Side-chain changes in a nanobody designed against a CENP-V/GFA domain protein

The target is a CENP-V/GFA domain-containing protein from Ferrimonas marina.

Target sequence: MLISCHCGRVRVRFPHWPKRLTHCNCSICRRYASLWGYFTYSSLEIDGQEHLQTYVWGDRQIAFCHCRHCGCVTHYRPEPDCPDGRAAVNFQMAESAQVADIPVRRFDGADSWRYLD

Starting nanobody, numbered sequentially along the chain: QVQLVESGGGLVQAGDSLRLSCAASGRTFSRYPMGWFRQALGKEREFVAVIMGSSGRTYYTDSVKGRFTISRDNAKNTVYLQMNSLKPEDTAVYYCARMVLLPGYDISDPDNYDYWGQGTQVTVSS

Backbone model:
């Protein structure tokens, strides 16, 4: 399966559609308006990595990645010195019809670090 | 690789206090939340408490709030659980665990913890 940033320069291939998507309200995620699907980083194939820029914050365990040309947040990945193998793809890049039947869970990253539903 | 070793468990009477310790290996300890879970005989492993890395925020399951305090000493790579006013219902094997702190990773889900200690038994007699 394949989705891309708006300009098409960054393309993310993943092995399957996620069974759940996550909406997180933490300070970074609410600003991105991101919709996360979780994967092992090694299961992703990312084309156009030369177009990516990263943002690292907080405990510096992951890097949020975006296309430097169109600004689309595409995914986050583990930092090299904190390798845990976990990543997330931003399914706001998918067409609405592709994700319409996937349930979305709300995660309270701003306060409780628990799912609300 | 990370190793977690719990200590401080034992047999105590209801109302007593006990302090658990968890020594962690690894150079990135301070960047990871650290938590305590417990498992009573015949039950599933349940969340007790977690302390965040850089923020130091703490979270507790409802049944231990006001009685248990989680803390950490990053210089010693150690996490503590101070357990006051112990009840027979607190009897369990207590596990230290390291959390992967990512958006959408619920603190109460044991699958979000990537390293676990061997556990230390706490028994509270009435």

Every structure and effect reported here comes from computation rather than measurement.

With Gly104Asp in CDR3, the nanobody's predicted engagement with the target fades sharply. In the parent sequence, the glycine backbone hydrogen-bonds to target Tyr115, whereas the variant has no reliable bound structure. The site may lack room for a side chain, or the loop may need a conformation that glycine adopts most easily. The change is dropped.

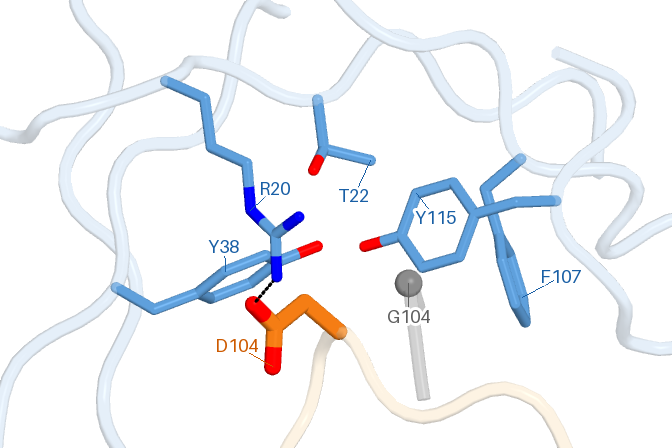
Gly104Asp near target Thr22, Tyr38, Phe107 and Tyr115, with old side chains in gray, new ones in orange and target residues in blue. Throughout, dashed lines are the polar contacts of just the one model drawn; only those that persist from model to model count as bonds in the text.

Between the parent sequence and the CDR1 variant Arg31His, the better predicted binder is the parent. Arginine forms a salt bridge with target Asp81, hydrogen-bonds to the backbone of Asp59 and Arg60, and lies against Arg60. Histidine, shorter and mostly uncharged, only grazes target Asp59 and Gln61, which probably explains the decline. Arg31 stays.

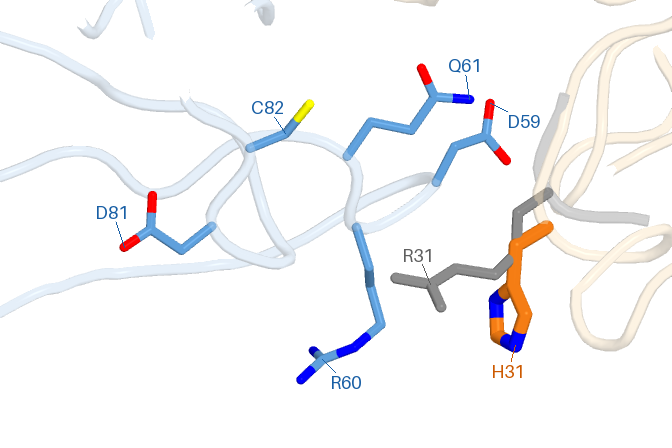
Arg31His beside target Asp59, Arg60, Gln61 and Asp81.

If Ser108Thr + Asp114His is introduced in CDR3, predicted binding improves. Threonine rests against target Arg114, where serine made a hydrogen bond. Binder Asp114 had no stable contact, but histidine meets target Pro83 and Asp84 and hydrogen-bonds to the latter. Removing a negative charge near Asp84 plausibly helps, although neither change is tested alone. Binder Val100 and Tyr105 also gain contacts, while Arg31 loses hydrogen bonds. This design becomes the parent sequence.

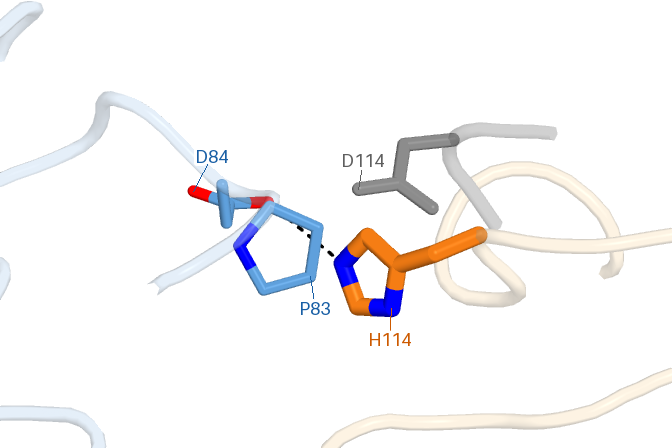
Asp114His with target Pro83 and Asp84.

For Leu102Ala in CDR3, the computed verdict is an improved binder. Leucine in the parent touches target Ile62 and Asp84, while alanine sits against Ile62, Tyr76 and Arg86. A methyl group may let the loop settle more comfortably among these residues. Binder Arg31 also recovers its hydrogen bonds to the backbone of target Asp59 and Arg60, though binder Tyr105 lets go of target Asp84. Ala102 is carried forward.

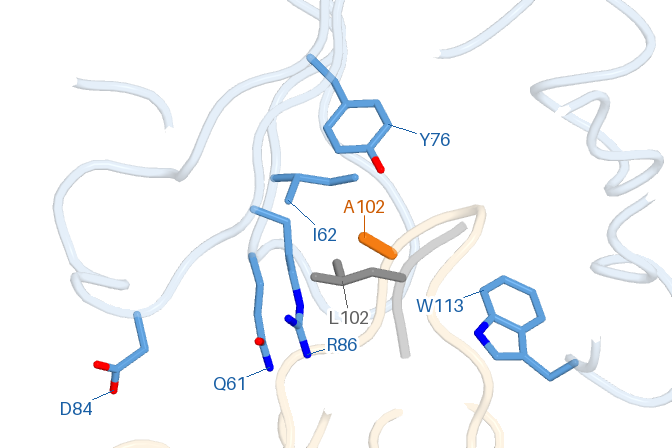
Leu102Ala among target Ile62, Tyr76, Asp84 and Arg86.

The Thr28Asn variant's engagement with the target likely remains steady. This CDR1 threonine has no lasting contact, and asparagine only brushes target Asp81. Exchanging small polar residues at the rim of the interface appears to matter little, and the parent sequence is retained.

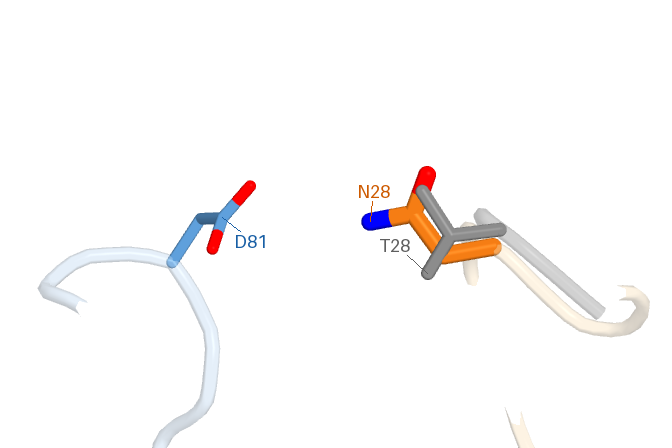
Thr28Asn near target Asp81.

When the CDR3 variant Leu101Arg + Ala102Lys is set against the parent sequence, the prediction favors the parent. Arginine keeps leucine's contact with target Trp113 and adds Asp59. Lysine still touches target Ile62 and Tyr76, and gains a salt bridge to Asp84 and hydrogen bonds to the backbone of Asp84 and Arg86. Binder Arg31, however, loses its hold on target Arg60 and Gln61. Burying long, charged side chains may cost more than their new bonds return. Neither change is kept.

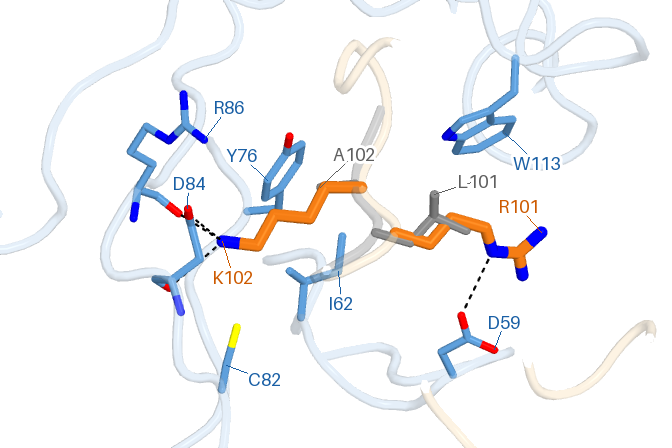
Leu101Arg + Ala102Lys with target Asp59, Ile62, Tyr76, Asp84, Arg86 and Trp113.

If Pro110Glu is introduced in CDR3, no real shift in binding is expected. Neither residue makes a steady contact with the target, so the added charge probably faces solvent. Binder Ala102 loses its contact with target Ile62 at no evident cost. The parent sequence stands.

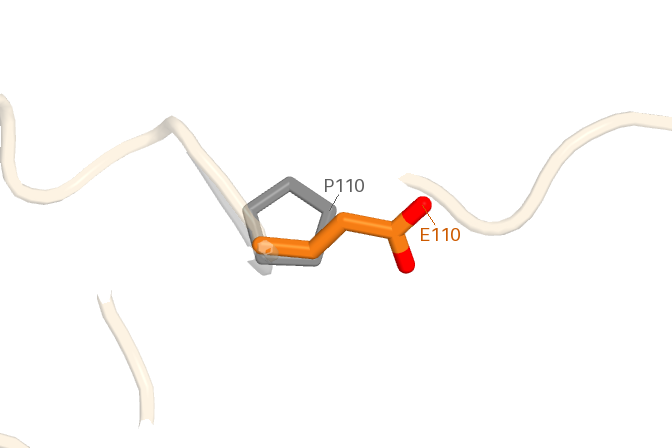
Pro110Glu, with no target residue close enough to be drawn.

The CDR3 design Gly104Ile + Tyr105Asp is predicted to be a severely impaired binder, and it yields no dependable complex. In the parent, Gly104 bonds through its backbone to target Tyr115, and the Tyr105 ring lies against target Tyr38 and Arg86. The variant adds branched bulk at the glycine and trades that ring for a small acid. Either could be disruptive, and both are discarded.

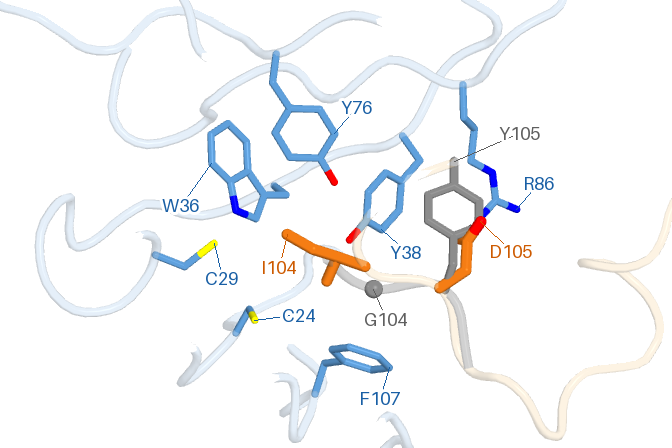
Gly104Ile + Tyr105Asp near target Trp36, Tyr38, Tyr76, Arg86 and Phe107.

With Arg98Thr + Gly104Ser, both in CDR3, engagement likely falls steeply. No trustworthy binding mode emerges. Arg98 makes only a glancing contact with target Asp84 in the parent, though it could support the loop itself. The two effects cannot be separated, but the result fits the idea that position 104 resists even a small side chain. The parent sequence is kept.

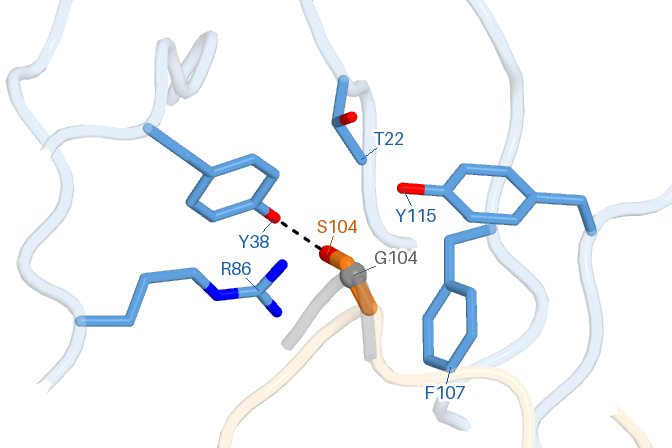
Gly104Ser near target Thr22, Tyr38, Phe107 and Tyr115.

Of the parent sequence and the CDR3 variant Ala102Ser + His114Phe, neither is clearly the better predicted binder. Serine replaces alanine's packing against target Ile62, Tyr76 and Arg86 with a hydrogen bond to Tyr76. Phenylalanine stays against target Asp84 but cannot reproduce histidine's bond to its backbone. Binder Val100 loses contacts while Leu101 gains a backbone bond to target Gln61. The exchanges seem to balance, and the changes are not adopted.

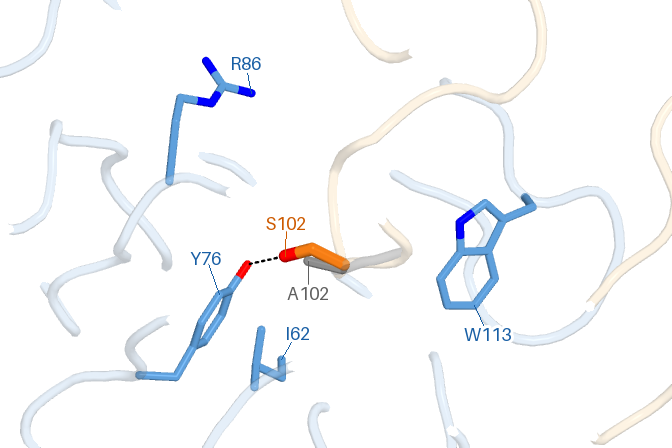
Ala102Ser among target Ile62, Tyr76, Arg86 and Trp113.

Introducing Arg31Asn + Ile107Thr is expected to impair binding. In CDR3, threonine preserves both the packing against target Trp113 and the backbone-to-backbone hydrogen bond with it. In CDR1, asparagine touches target Asp59 and keeps the backbone bond to Gln61, but gives up the Asp81 salt bridge and the bonds to Asp59 and Arg60. Position 31 is thus the likelier cause, although threonine's smaller nonpolar surface may contribute. The parent sequence remains.

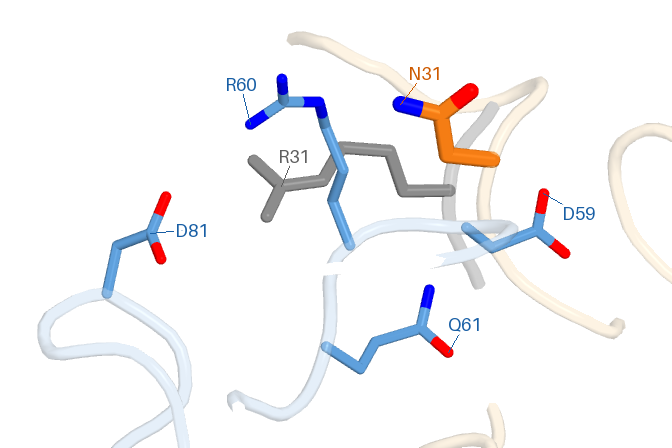
Arg31Asn beside target Asp59, Arg60, Gln61 and Asp81.

For Tyr32Phe + Leu101Asn + Asp106Leu, the computed verdict is a greatly weakened binder, with no credible bound arrangement. In the parent, CDR1 Tyr32 leans on target Gln61 and CDR3 Leu101 on target Trp113. Asp106, also in CDR3, lies against target Arg114 and hydrogen-bonds to the backbone of target Tyr115. Asparagine is a poorer partner for an indole ring, and leucine cannot make a side-chain hydrogen bond, but the blame cannot be apportioned. All three changes are dropped.

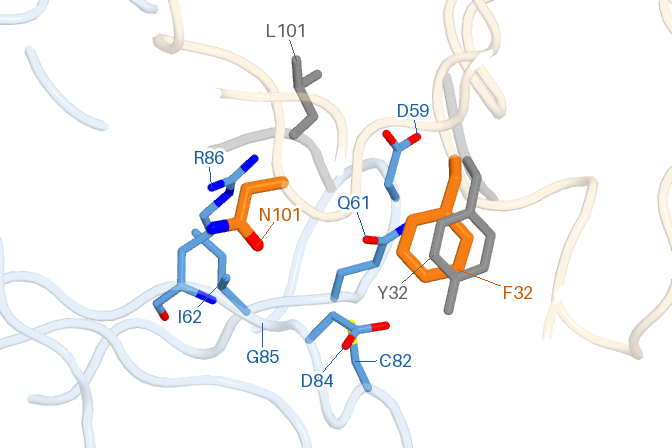
Tyr32Phe and Leu101Asn, laid onto the earlier design's pose, near target Asp59, Gln61, Ile62 and Cys82.

Engagement probably holds level with Arg57Lys in CDR2. Arginine forms a salt bridge with target Asp111 and a hydrogen bond to its backbone, whereas lysine scarcely reaches it. These bonds may be worth little, or the retained positive charge may suffice. The parent keeps Arg57.

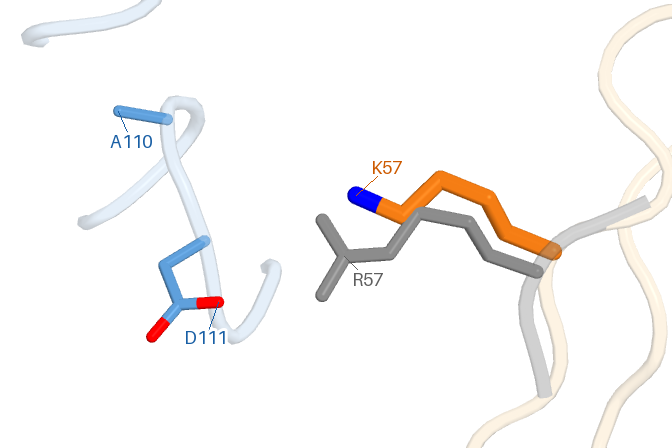
Arg57Lys with target Ala110 and Asp111.

Compared directly, the parent sequence and the CDR3 variant Leu101Tyr are predicted to bind about equally. Tyrosine covers target Trp113 as leucine does and adds a backbone hydrogen bond to Gln61, while neighboring binder Val100 loses contacts with target Gln61 and Arg86. An aromatic ring appears to fit here without net benefit, so Leu101 stays.

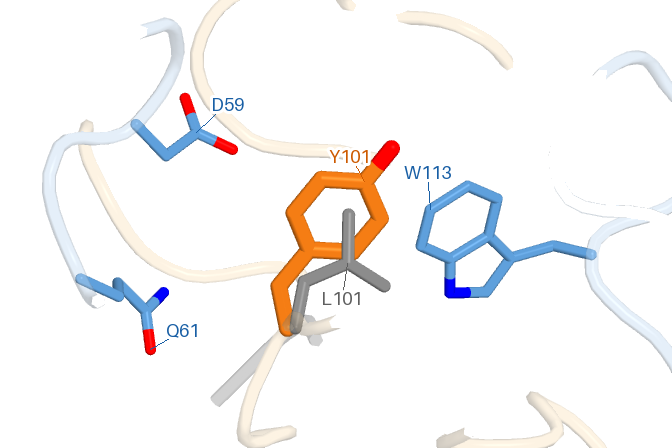
Leu101Tyr with target Asp59, Gln61 and Trp113.

If Arg31Tyr is introduced in CDR1, predicted binding declines. The ring still lies against target Arg60, and the backbone bond to Gln61 survives. The Asp81 salt bridge and the hydrogen bonds to the backbone of Asp59 and Arg60 do not. Together with the histidine and asparagine variants, this suggests that the site rewards arginine's charge and hydrogen-bond donors more than bulk. The change is rejected.

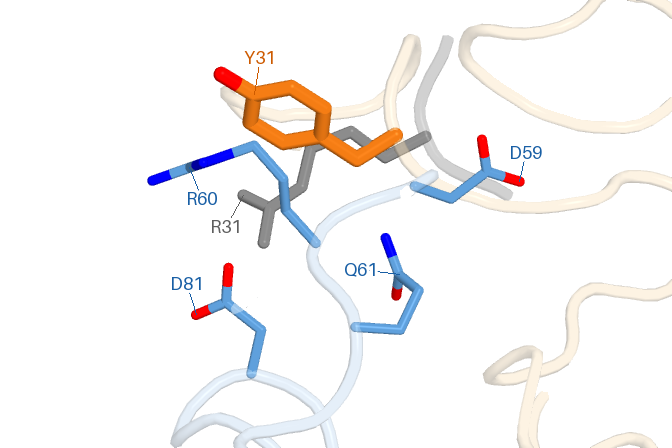
Arg31Tyr beside target Asp59, Arg60, Gln61 and Asp81.

The CDR3 design Pro103Tyr + His114Trp comes out as a weaker binder in the prediction. Proline nests against target Cys24, Cys29, Phe64 and Tyr76, with backbone hydrogen bonds to Tyr38 and Tyr76. Tyrosine loses both cysteines and those bonds, instead touching target Trp57, Ile62, Phe64, Tyr76 and Trp113. Tryptophan stays on target Asp84 without histidine's hydrogen bond. Since phenylalanine at 114 was tolerated in another pairing, a poor fit at 103 is the more plausible cause. The parent sequence is retained.

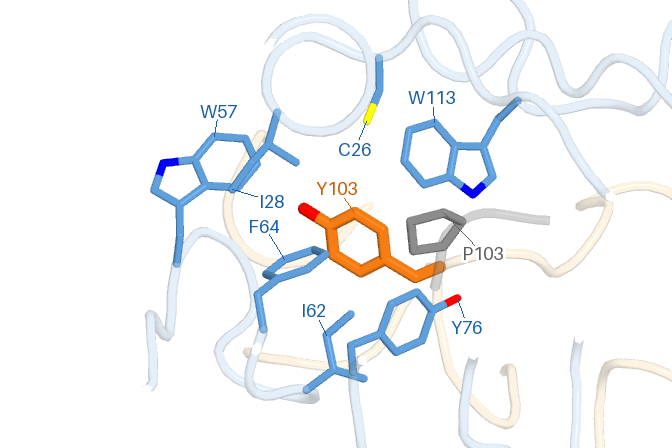
Pro103Tyr among target Trp57, Ile62, Phe64, Tyr76 and Trp113.

With Pro103Val + Asp106Trp in CDR3, engagement is expected to drop drastically, and no convincing complex is obtained. Valine is close to proline in size but lacks the ring that restrains the backbone. Tryptophan puts a bulky group where aspartate meets target Arg114 and bonds to the backbone of target Tyr115. Either change could unseat the loop, and neither is kept.

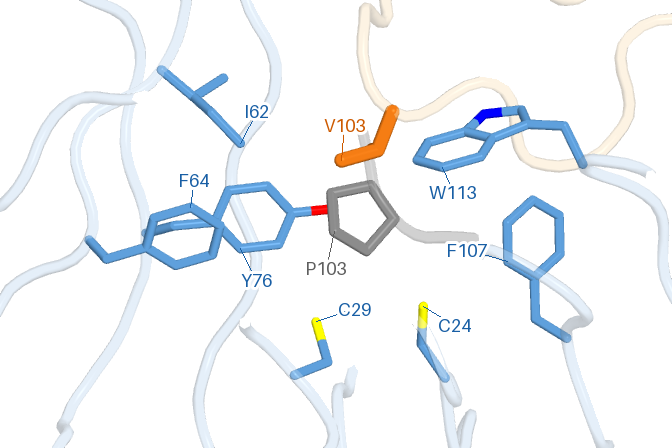
Pro103Val, laid onto the earlier design's pose, near target Cys24, Cys29, Phe64 and Tyr76.

Between the parent sequence and Thr28Asn + Tyr105Phe + His114Asn, the variant is the better predicted binder. In CDR3, phenylalanine keeps tyrosine's packing against target Tyr38 and Arg86, so the hydroxyl seems dispensable. Asn114 gives up histidine's hydrogen bond and only skims target Asp84 and Arg86, while binder Leu101 gains a backbone bond to target Gln61. Asn28 in CDR1 again just brushes target Asp81. It was neutral alone, which points toward the CDR3 changes, but the contacts do not clearly explain the gain. All three are carried forward.

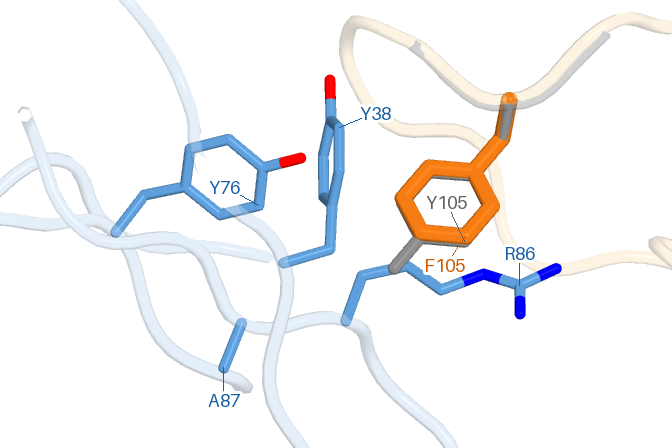
Tyr105Phe with target Tyr38, Tyr76, Arg86 and Ala87.

This design is the best overall and is predicted to bind far better than the start, with a confidently modelled interface. It differs from the start by Thr28Asn + Leu102Ala + Tyr105Phe + Ser108Thr + Asp114Asn.

Final sequence: QVQLVESGGGLVQAGDSLRLSCAASGRNFSRYPMGWFRQALGKEREFVAVIMGSSGRTYYTDSVKGRFTISRDNAKNTVYLQMNSLKPEDTAVYYCARMVLAPGFDITDPDNYNYWGQGTQVTVSS

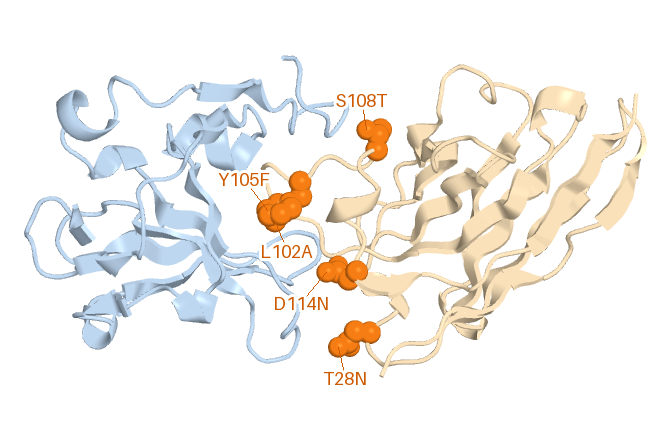
The final complex, with the target in pale blue, the binder in pale orange and side chains that differ from the start as orange spheres.

Against this target, the predictions favor a compact, largely nonpolar CDR3 tip. They prefer alanine at binder position 102 against target Ile62, Tyr76 and Arg86, proline at 103 against target Cys24, Cys29 and Phe64, and glycine at 104. An aromatic ring at 105 suits target Tyr38 and Arg86. Target Trp113 is well served by leucine or tyrosine at binder 101 and isoleucine at 107. Binder Asp106 is worth keeping beside target Arg114 and Tyr115, although it was only replaced alongside other changes. In CDR1, the predictions favor Arg31, which links target Asp81 to the backbone of Asp59 and Arg60.

Binder positions 28, 57 and 110 tolerate the changes tried, and the improved designs carry histidine or asparagine rather than aspartate at binder 114, near target Asp84. The predictions argue against any side chain at 104, replacing Arg31 or Pro103, and long positive residues together at 101 and 102, even when these add a salt bridge.